# Fitting an antibody to the strands and loops of a DUF11 protein

How can an antibody grip a surface that mixes acidic and basic side chains with an aromatic ring and exposed backbone? Each polar group it buries loses water and needs a new partner. That is the problem at this site on a DUF11 domain-containing protein from Pseudomonadota.

Target sequence, possibly a single domain: MLGKPTVLITVASIYAATPAFAQSPAIQLNSDVELAQEILTEEGAQTQFVEPAKVVPGDKLRFTISYRNVGSDLVEDFVVTNPMPSAVMLAAEGAAEHEVSVDGGDSWGALADMMVTDAVSGEPRAAIAADVTHVRWLLAKVQPGEFGQVQYFAIVR

Starting antibody Fv: VH: EVQLVESGGGLVKPGGSLRLSCAASGFTFKHAYMNWVRQAPGKGLEWVGRIQNKFDDAPTDYAAPVKGRFTISRDDSKNTLYLQMNSLKSEDTAVYYCTTGNSDEGSGFAFDYWGQGTLVTVSS VL: QSVLTQPPSVSGAPGQRVTISCTGSSSNINDDNDVYWYQQLPGTAPKLIIYGDDKRLSGVPDRFSASKSGPSASLAITGLQAEDEADYYCQSYDVSDDGYYVFGTGTKVTVL

Here is the predicted structure of the unmutated complex.
């Protein structure tokens, strides 16, 4: 009994699609997850993204959050916040587009600027991708009828 | 690499119908927001319509000259965008491009990737 | 119906500067939306070159620049080269009328 077909169900159920409703009912959010696969072509290795039926440690996933302004007014400064599933750690792709939290959403910034308390030694250390608890994006302006998406990449632990 | 390939263009009489296809590859089609843009011979660009991704129930929007006559649809299992054109008029004669802005490197708000286009001629 | 007005043509000798205006209204060129610019070489599909009013897409030479002021935008090409001979379109997002995306009327750049 190898593989974990419940990973597909678990991954779909563990990223929050609803925090945005409290912030603005005009912005609808939906989310999806894909498995990155390397394929070889005559031009070399290329990445394709497929439905994740079964994932193993080391697999790269892409999380996509789609947004849409279904209201009639401009929405400004909308924050999309997504908790990191405990089964994954943040990958480096997309770092310039999002902020991270290593303390459960209390403080935010670039990963390179963050510190954590090492659980074994009790001493401060630089944060690493495995310490990330949340990612977020600022949508500065979303016009009526406008839609788009934000993405982050993660590695299965 | 992102690729968009339009097909289905041709000669059609006024009042006729035609269906265009756009085959997509190199990106995750089911997340993409897709557009049709047309260009009459020797003229400028004109937005025709758009379709949102399936997760937002794939709503569509159309420019006024085509509203009620054209229908945009998508089949995510085939990575294909469609434009059904009914009640065609001579002013619908154009090269039709499919476009998307949903790329990993491009702007999400613009017409970043374009196909080569397919010519539709509406003539008696 | 929304329209972004551009001059039909501009021309310049190699090495010169040309500018292309794009004039709209407060509903389609304003502080709350972006203007985009496209280059269309003869016989090809359009190519995005400027996004976010003034930002060059990766691989676009720095002799292309753009700005936005009031209901107008401008594209400038310095150091004009033969390969710059093309049609150029501005584009914005209109929040009033029943159009979401509106293109400019287009400008043919001729290199003398």
């Amino acid at each position: 009994m190898l593989g974990k077909p419940t990973v597909l169900i678990t991954v779909a159920s563990i990223y929050a699609a609803t925090p945005a409703f409290a912030q603005s009912p005009a912005i609808q959010l939906n989310s999806d997850v894909e498995l990155a696969q390397e394929i070889l072509t005559e031009e070399g290795a290329q990445t394709q993204f497929v439905e994740p039926a079964k994932v193993v440690p080391g697999d790269k996933l892409r999380f996509t959050i789609s947004y849409r302004n279904v209201g009639s007014d401009l929405v400004e400064d909308f924050v999309v916040t997504n908790p990191m599933p405990s089964a994954v750690m943040l990958a480096a792709e997309g770092a310039a587009e999002h902020e991270v939290s290593v303390d459960g959403g209390d403080s935010w910034g670039a990963l390179a600027d963050m510190m954590v308390t090492d659980a074994v030694s009790g001493e401060p250390r630089a944060a690493i991708a495995a310490d990330v608890t949340h990612v977020r994006w600022l949508l500065a302006k979303v016009q009526p009828g406008e839609f788009g998406q934000v993405q982050y990449f993660a590695i299965v632990r | 690499e992102v690729q968009l390939v339009e097909s289905g263009g041709g000669l059609v009489k006024p009042g006729g119908s035609l269906r265009l296809s756009c085959a997509a590859s190199g990106f995750t089609f089911k997340h993409a927001y897709m557009n049709w843009v047309r260009q009459a011979p020797g003229k400028g660009l004109e937005w025709v319509g758009r379709i949102q991704n399936k997760f937002d129930d794939a709503p569509t929007d159309y420019a006024a000259p085509v509203k009620g006559r054209f229908t945009i649809s998508r089949d995510d299992s085939k990575n294909t965008l469609y434009l059904q054109m009914n009640s065609l008029k001579s002013e619908d004669t154009a090269v039709y491009y499919c476009t998307t802005g949903n790329s990993d490197e491009g702007s999400g708000f613009a017409f970043d990737y374009w196909g080569q286009g397919t010519l539709v001629t509406v003539s008696s | 119906q929304s329209v972004l007005t551009q001059p039909p043509s501009v021309s310049g000798a190699p090495g010169q500067r040309v500018t292309i205006s794009c004039t709209g209204s407060s509903s389609n060129i304003n502080d709350d939306n972006d203007v985009y610019w496209y280059q269309q070489l003869p016989g090809t599909a359009p190519k995005l070159i400027i996004y976010g009013d003034d930002k060059r897409l990766s691989g676009v030479p720095d002799r292309f620049s753009a700005s936005k002021s009031g209901p107008s935008a401008s594209l400038a090409i310095t150091g004009l080269q033969a390969e710059d001979e093309a049609d150029y379109y501005c584009q914005s997002y209109d929040v009033s009328d029943d159009g979401y995306y509106v293109f400019g009327t287009g400008t043919k750049v001729t290199v003398l």

Every structure and binding outcome here comes from computational prediction, not measurement. Numbering is sequential along each chain. Antibody residues are marked heavy or light, and all others belong to the target. The template is the best design so far.

## 1. Light Y100F

Q: Light Y100, in CDR-L3, only grazes G145. What would you expect light Y100F to do to binding?

A: Probably nothing: predicted binding is about the same, and the template stays. The phenylalanine makes no steady contact, though light V95 now rests against P144. The hydroxyl appears dispensable.

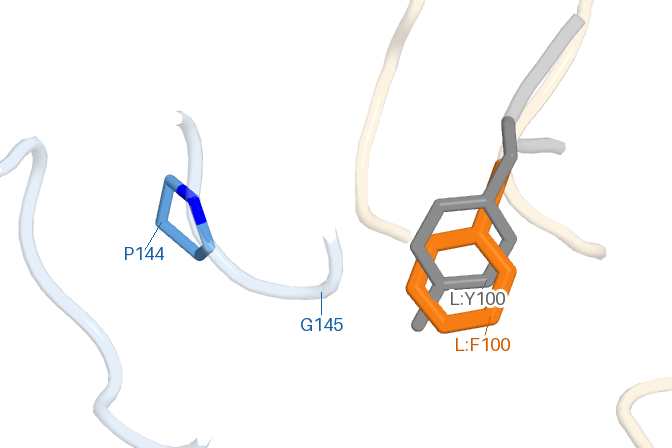
Light Y100F near P144 and G145, with the old side chain gray, the new one orange and target residues blue. Each close-up shows one of several predicted models, with close polar atoms joined by dashes; the text follows the consensus of the predictions, so the two can differ.

## 2. Light Y100L

Q: What is the verdict on light Y100L, at that same tyrosine beside G145?

A: Detrimental in the prediction, so the template stays. The antibody cannot be placed with confidence. Since phenylalanine is tolerated, an aromatic ring may help support this loop.

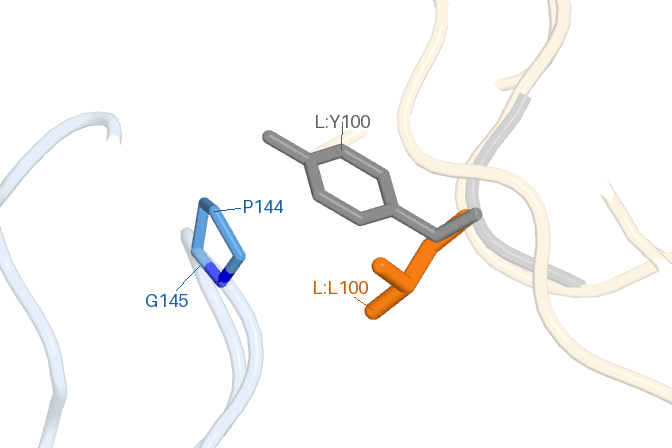
Light Y100L laid onto the earlier design's pose, near P144 and G145.

## 3. Heavy S107H

Q: Heavy S107, in CDR-H3, has no steady target contact. Does heavy S107H weaken binding, as my colleague thinks?

A: No, predicted binding is stronger, and this becomes the template. The histidine has no steady contact either, but the pose shifts. Heavy D56 gains a salt bridge to R68, heavy S103 a backbone hydrogen bond with Q149, and heavy F109 contact with G145. Heavy Y33 and heavy R50 lose their bonds to target backbone. The benefit seems indirect.

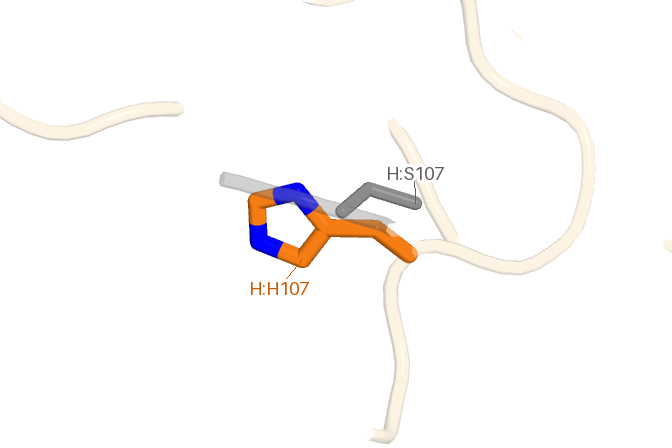
Heavy S107H, with the old binder laid onto the new pose and no target residue close enough to draw.

## 4. Heavy F55L

Q: Heavy F55, in CDR-H2, lies against N30. How would you expect heavy F55L to affect binding?

A: It is predicted to weaken it greatly, and the template stays. No reliable pose emerges. Leucine is also hydrophobic, but may lack the broad, flat face needed to cover this strand.

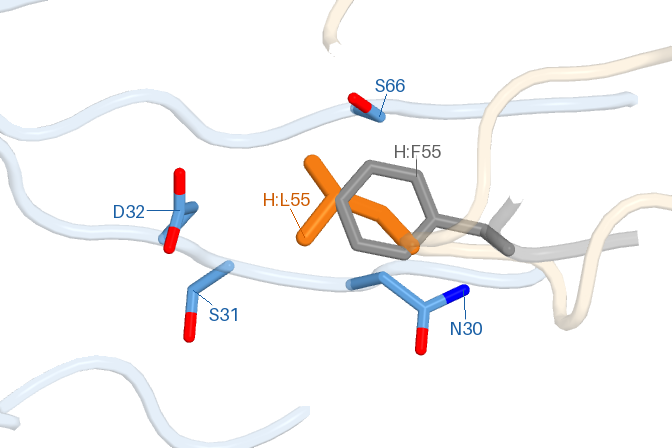
Heavy F55L beside N30, S31, D32 and S66.

## 5. Heavy D104Q + light D32N

Q: Heavy D104 brushes Q149, while light D32, in CDR-L1, skims L74, K141 and Q143. What is the verdict on heavy D104Q + light D32N?

A: Beneficial, as modelled, and both enter the template. Heavy Q104 hydrogen-bonds to Q151, light N32 lightly touches L74, Q143 and P144, and heavy F55 gains contact with S31. Glutamine's longer reach may help, as may shedding two negative charges, but neither substitution can be credited alone.

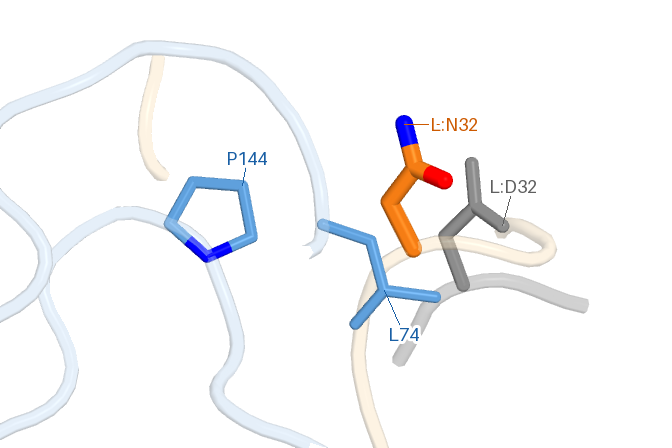
Light D32N beside L74 and P144.

## 6. Heavy T28A + light Y36H

Q: Heavy T28, in CDR-H1, hydrogen-bonds to E34 and R62, and light Y36, in CDR-L1, to Q143. Is it true that heavy T28A + light Y36H binds more poorly?

A: Yes, far more poorly in the prediction, so the template stays. The alanine makes only glancing contacts, and the histidine no steady ones. Target D32 also loses its bonds to heavy H31 and heavy K54. Removing two bonding hydroxyls probably explains the drop, though their shares are unknown.

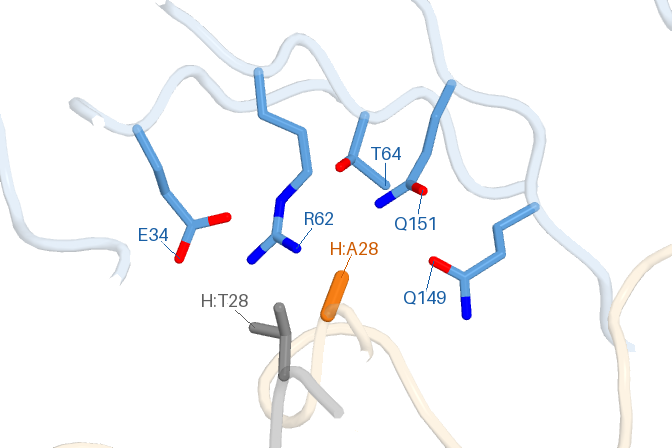
Heavy T28A among E34, R62, T64, Q149 and Q151.

## 7. Heavy G108D + heavy F109P

Q: In CDR-H3, heavy G108 grazes Q143 and E146, and heavy F109 rests on both and on G145. What would you expect from heavy G108D + heavy F109P?

A: Much weaker predicted binding, leaving the template unchanged. The complex has no dependable pose. Aspartate may repel E146, and proline may distort the loop, but this trial cannot separate the two.

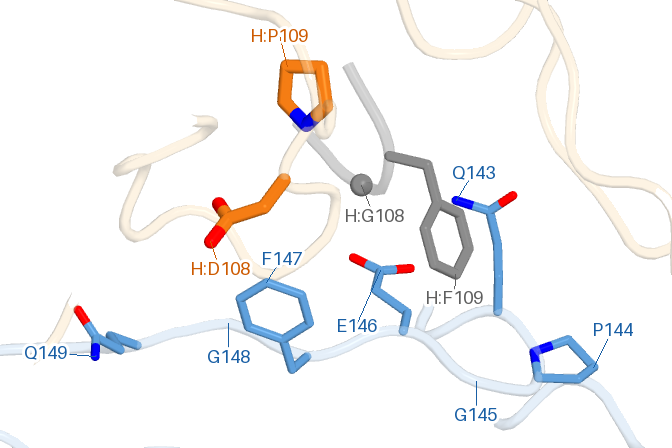
Heavy G108D + heavy F109P laid onto the earlier design's pose, beside target residues Q143 through Q149.

## 8. Heavy F109N

Q: And the verdict on heavy F109N, replacing that ring against Q143, G145 and E146?

A: Beneficial by prediction, and it joins the template. The asparagine hydrogen-bonds to the backbone of P144 and E146, suggesting that this stretch suits a small amide better than a ring. Elsewhere, heavy K30 gains a salt bridge to E34, while heavy K54 loses one to target D32.

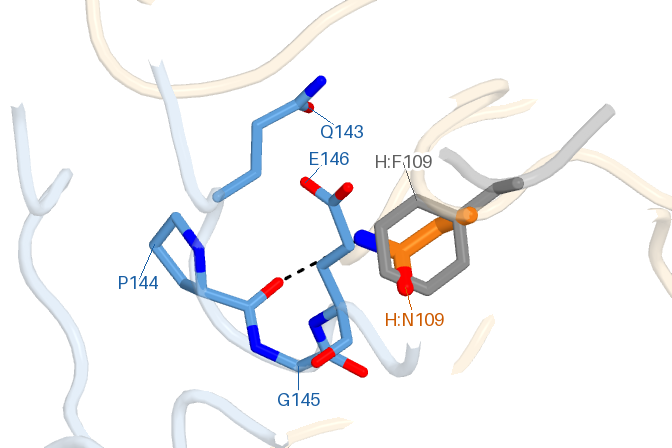
Heavy F109N beside Q143, P144, G145 and E146.

## 9. Heavy Y33D + light Y93W

Q: Heavy Y33, in CDR-H1, lies against R68 and F147, and light Y93, in CDR-L3, against P144 and G145. My colleague expects heavy Y33D + light Y93W to weaken binding. Do you agree?

A: No, computed binding is stronger, and both are carried forward. Heavy D33 forms a salt bridge with R68, while light W93 covers the same residues as before. Heavy Q52 now meets R68, heavy N53 meets F147, and heavy K54 regains its bridge to target D32. Charge pairing and a broader ring could each contribute.

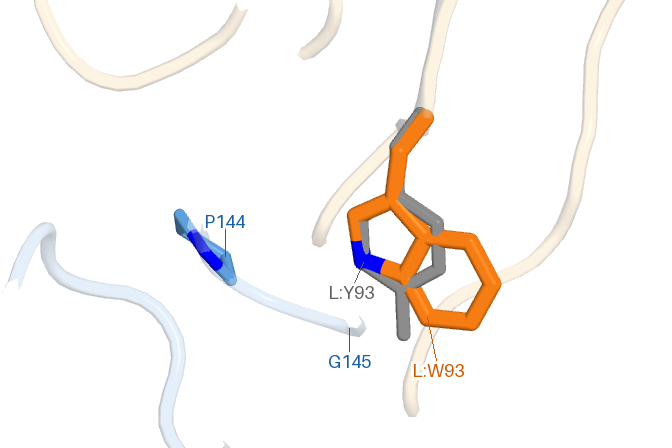
Light Y93W beside P144 and G145.

## 10. Light N32V

Q: Light N32 now sits against L74 and P144. What, if anything, should light N32V do?

A: Probably nothing: modelled binding is comparable, and the template stays. Valine keeps the L74 contact and bonds to Q143 through its backbone, while light Y36 loses its bond to Q143. These changes may cancel.

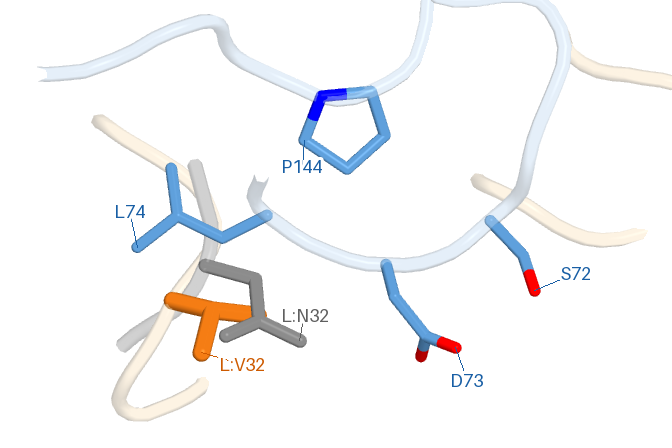
Light N32V near S72, D73, L74 and P144.

## 11. Heavy G108V

Q: Heavy G108 lightly touches Q143, E146 and F147. What is the verdict on heavy G108V?

A: Detrimental, as computed, so the template keeps glycine. Valine presses against Q143 and E146, but heavy T28 loses its bond to R62, and packing is lost between heavy K30 and E34 and between heavy S103 and F147. The added bulk may nudge other contacts out of place.

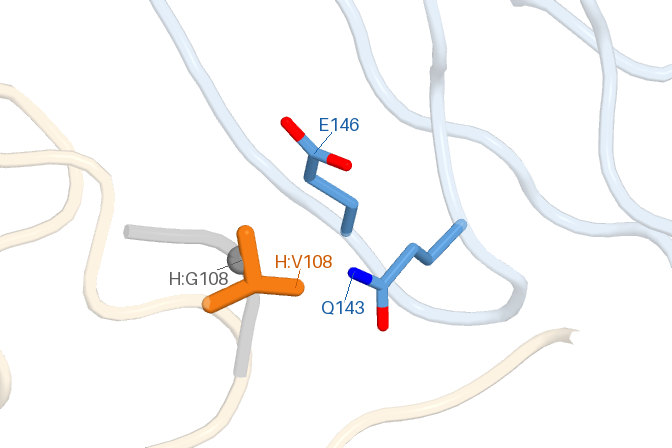
Heavy G108V beside Q143 and E146.

## 12. Heavy D33G

Q: Heavy D33 forms a salt bridge with R68. Is it true that heavy D33G binds more poorly than the template?

A: Yes, predicted binding is far weaker, and the template stays. Glycine merely brushes F147. New contacts from heavy R50 and heavy Q52 apparently cannot make up for the missing bridge and the loss of another between heavy K54 and target D32. This supports a role for the acid facing R68.

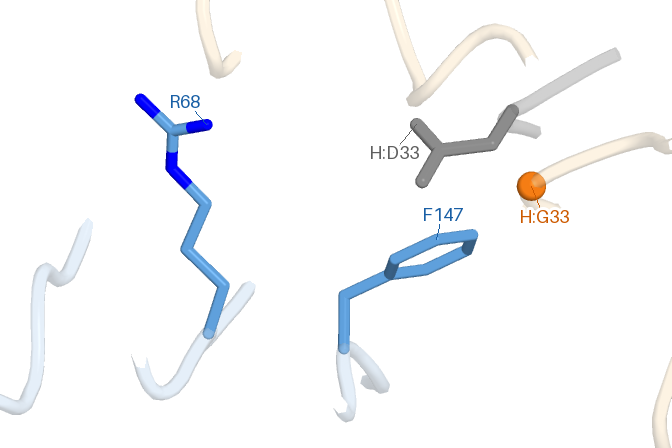
Heavy D33G near R68 and F147.

## 13. Heavy Q52R + light N32D

Q: Heavy Q52, in CDR-H2, touches and hydrogen-bonds to R68, while light N32 contacts L74 and P144. What would you expect heavy Q52R + light N32D to do?

A: Probably little: predicted binding is similar, and the template stays. Heavy R52 still touches R68, without the hydrogen bond, and light D32 touches L74. Each sits near a like charge, R68 and D73 respectively. The contacts do not explain why this is tolerated.

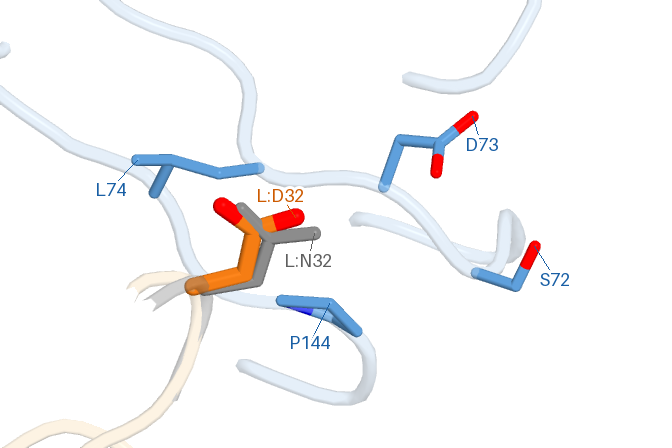
Light N32D near S72, D73, L74 and P144.

## 14. Heavy G108D

Q: What is the verdict on heavy G108D alone, where glycine skims Q143, E146 and F147?

A: Strongly detrimental in the prediction, and the template stays. The aspartate finds no steady partner, and salt bridges from heavy K30 to E34 and heavy K54 to target D32 disappear. Since valine also hurts, the loop probably needs glycine's small size or flexibility, and repulsion from E146 may add to the cost.

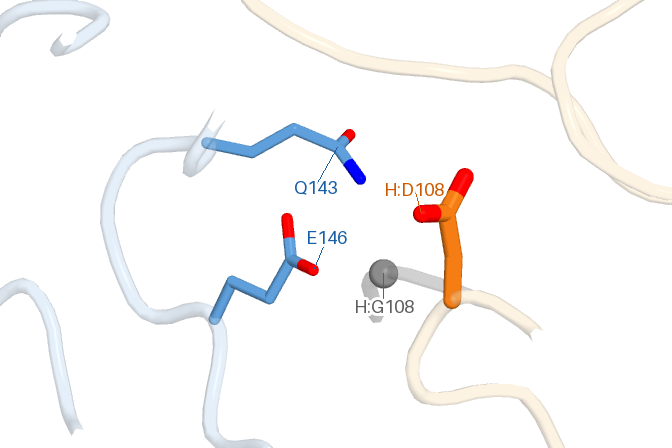
Heavy G108D beside Q143 and E146.

## What the predictions favor

The best design is the template from trial 9, predicted to bind far better than the start. It carries heavy Y33D + D104Q + S107H + F109N and light D32N + Y93W.

Final sequences: VH: EVQLVESGGGLVKPGGSLRLSCAASGFTFKHADMNWVRQAPGKGLEWVGRIQNKFDDAPTDYAAPVKGRFTISRDDSKNTLYLQMNSLKSEDTAVYYCTTGNSQEGHGNAFDYWGQGTLVTVSS VL: QSVLTQPPSVSGAPGQRVTISCTGSSSNINDNNDVYWYQQLPGTAPKLIIYGDDKRLSGVPDRFSASKSGPSASLAITGLQAEDEADYYCQSWDVSDDGYYVFGTGTKVTVL

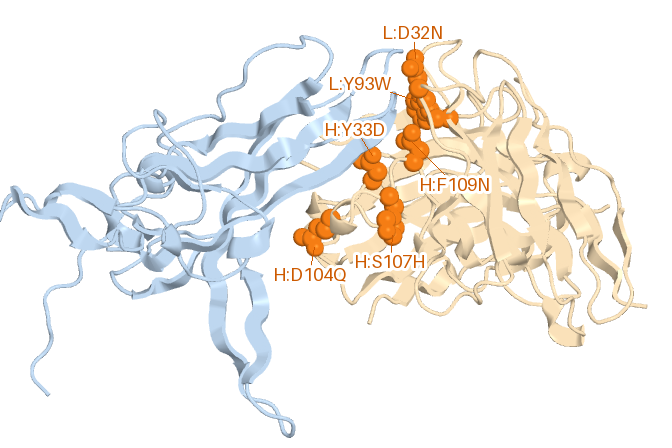
The final complex, with the target pale blue, the binder pale orange and side chains that differ from the start as orange spheres.

Along the strands, the predictions favor complementary charges: acids at heavy 33 and 56 facing R68, and lysines at heavy 30 and 54 facing the target's acidic patch of D32, E34 and E51. They also favor a ring at heavy 55 over N30 and its neighbors, and a small amide at heavy 109 for the backbone of P144. Histidine at heavy 107 seems to help indirectly, through a pose that pairs heavy S103 with Q149.

The favored design also has hydrogen-bonding side chains at heavy 28, heavy 104 and light 36, and tryptophan at light 93 against P144 and G145, though each of these positions is tested only in a paired substitution. Light 32 appears tolerant.

The predictions argue against replacing the rings at heavy 55 or light 100 with leucine, stripping heavy 33 down to glycine, or removing the hydroxyls at heavy 28 and light 36 together. They favor leaving heavy 108 as glycine, since even a side chain that adds local contact there costs contacts elsewhere.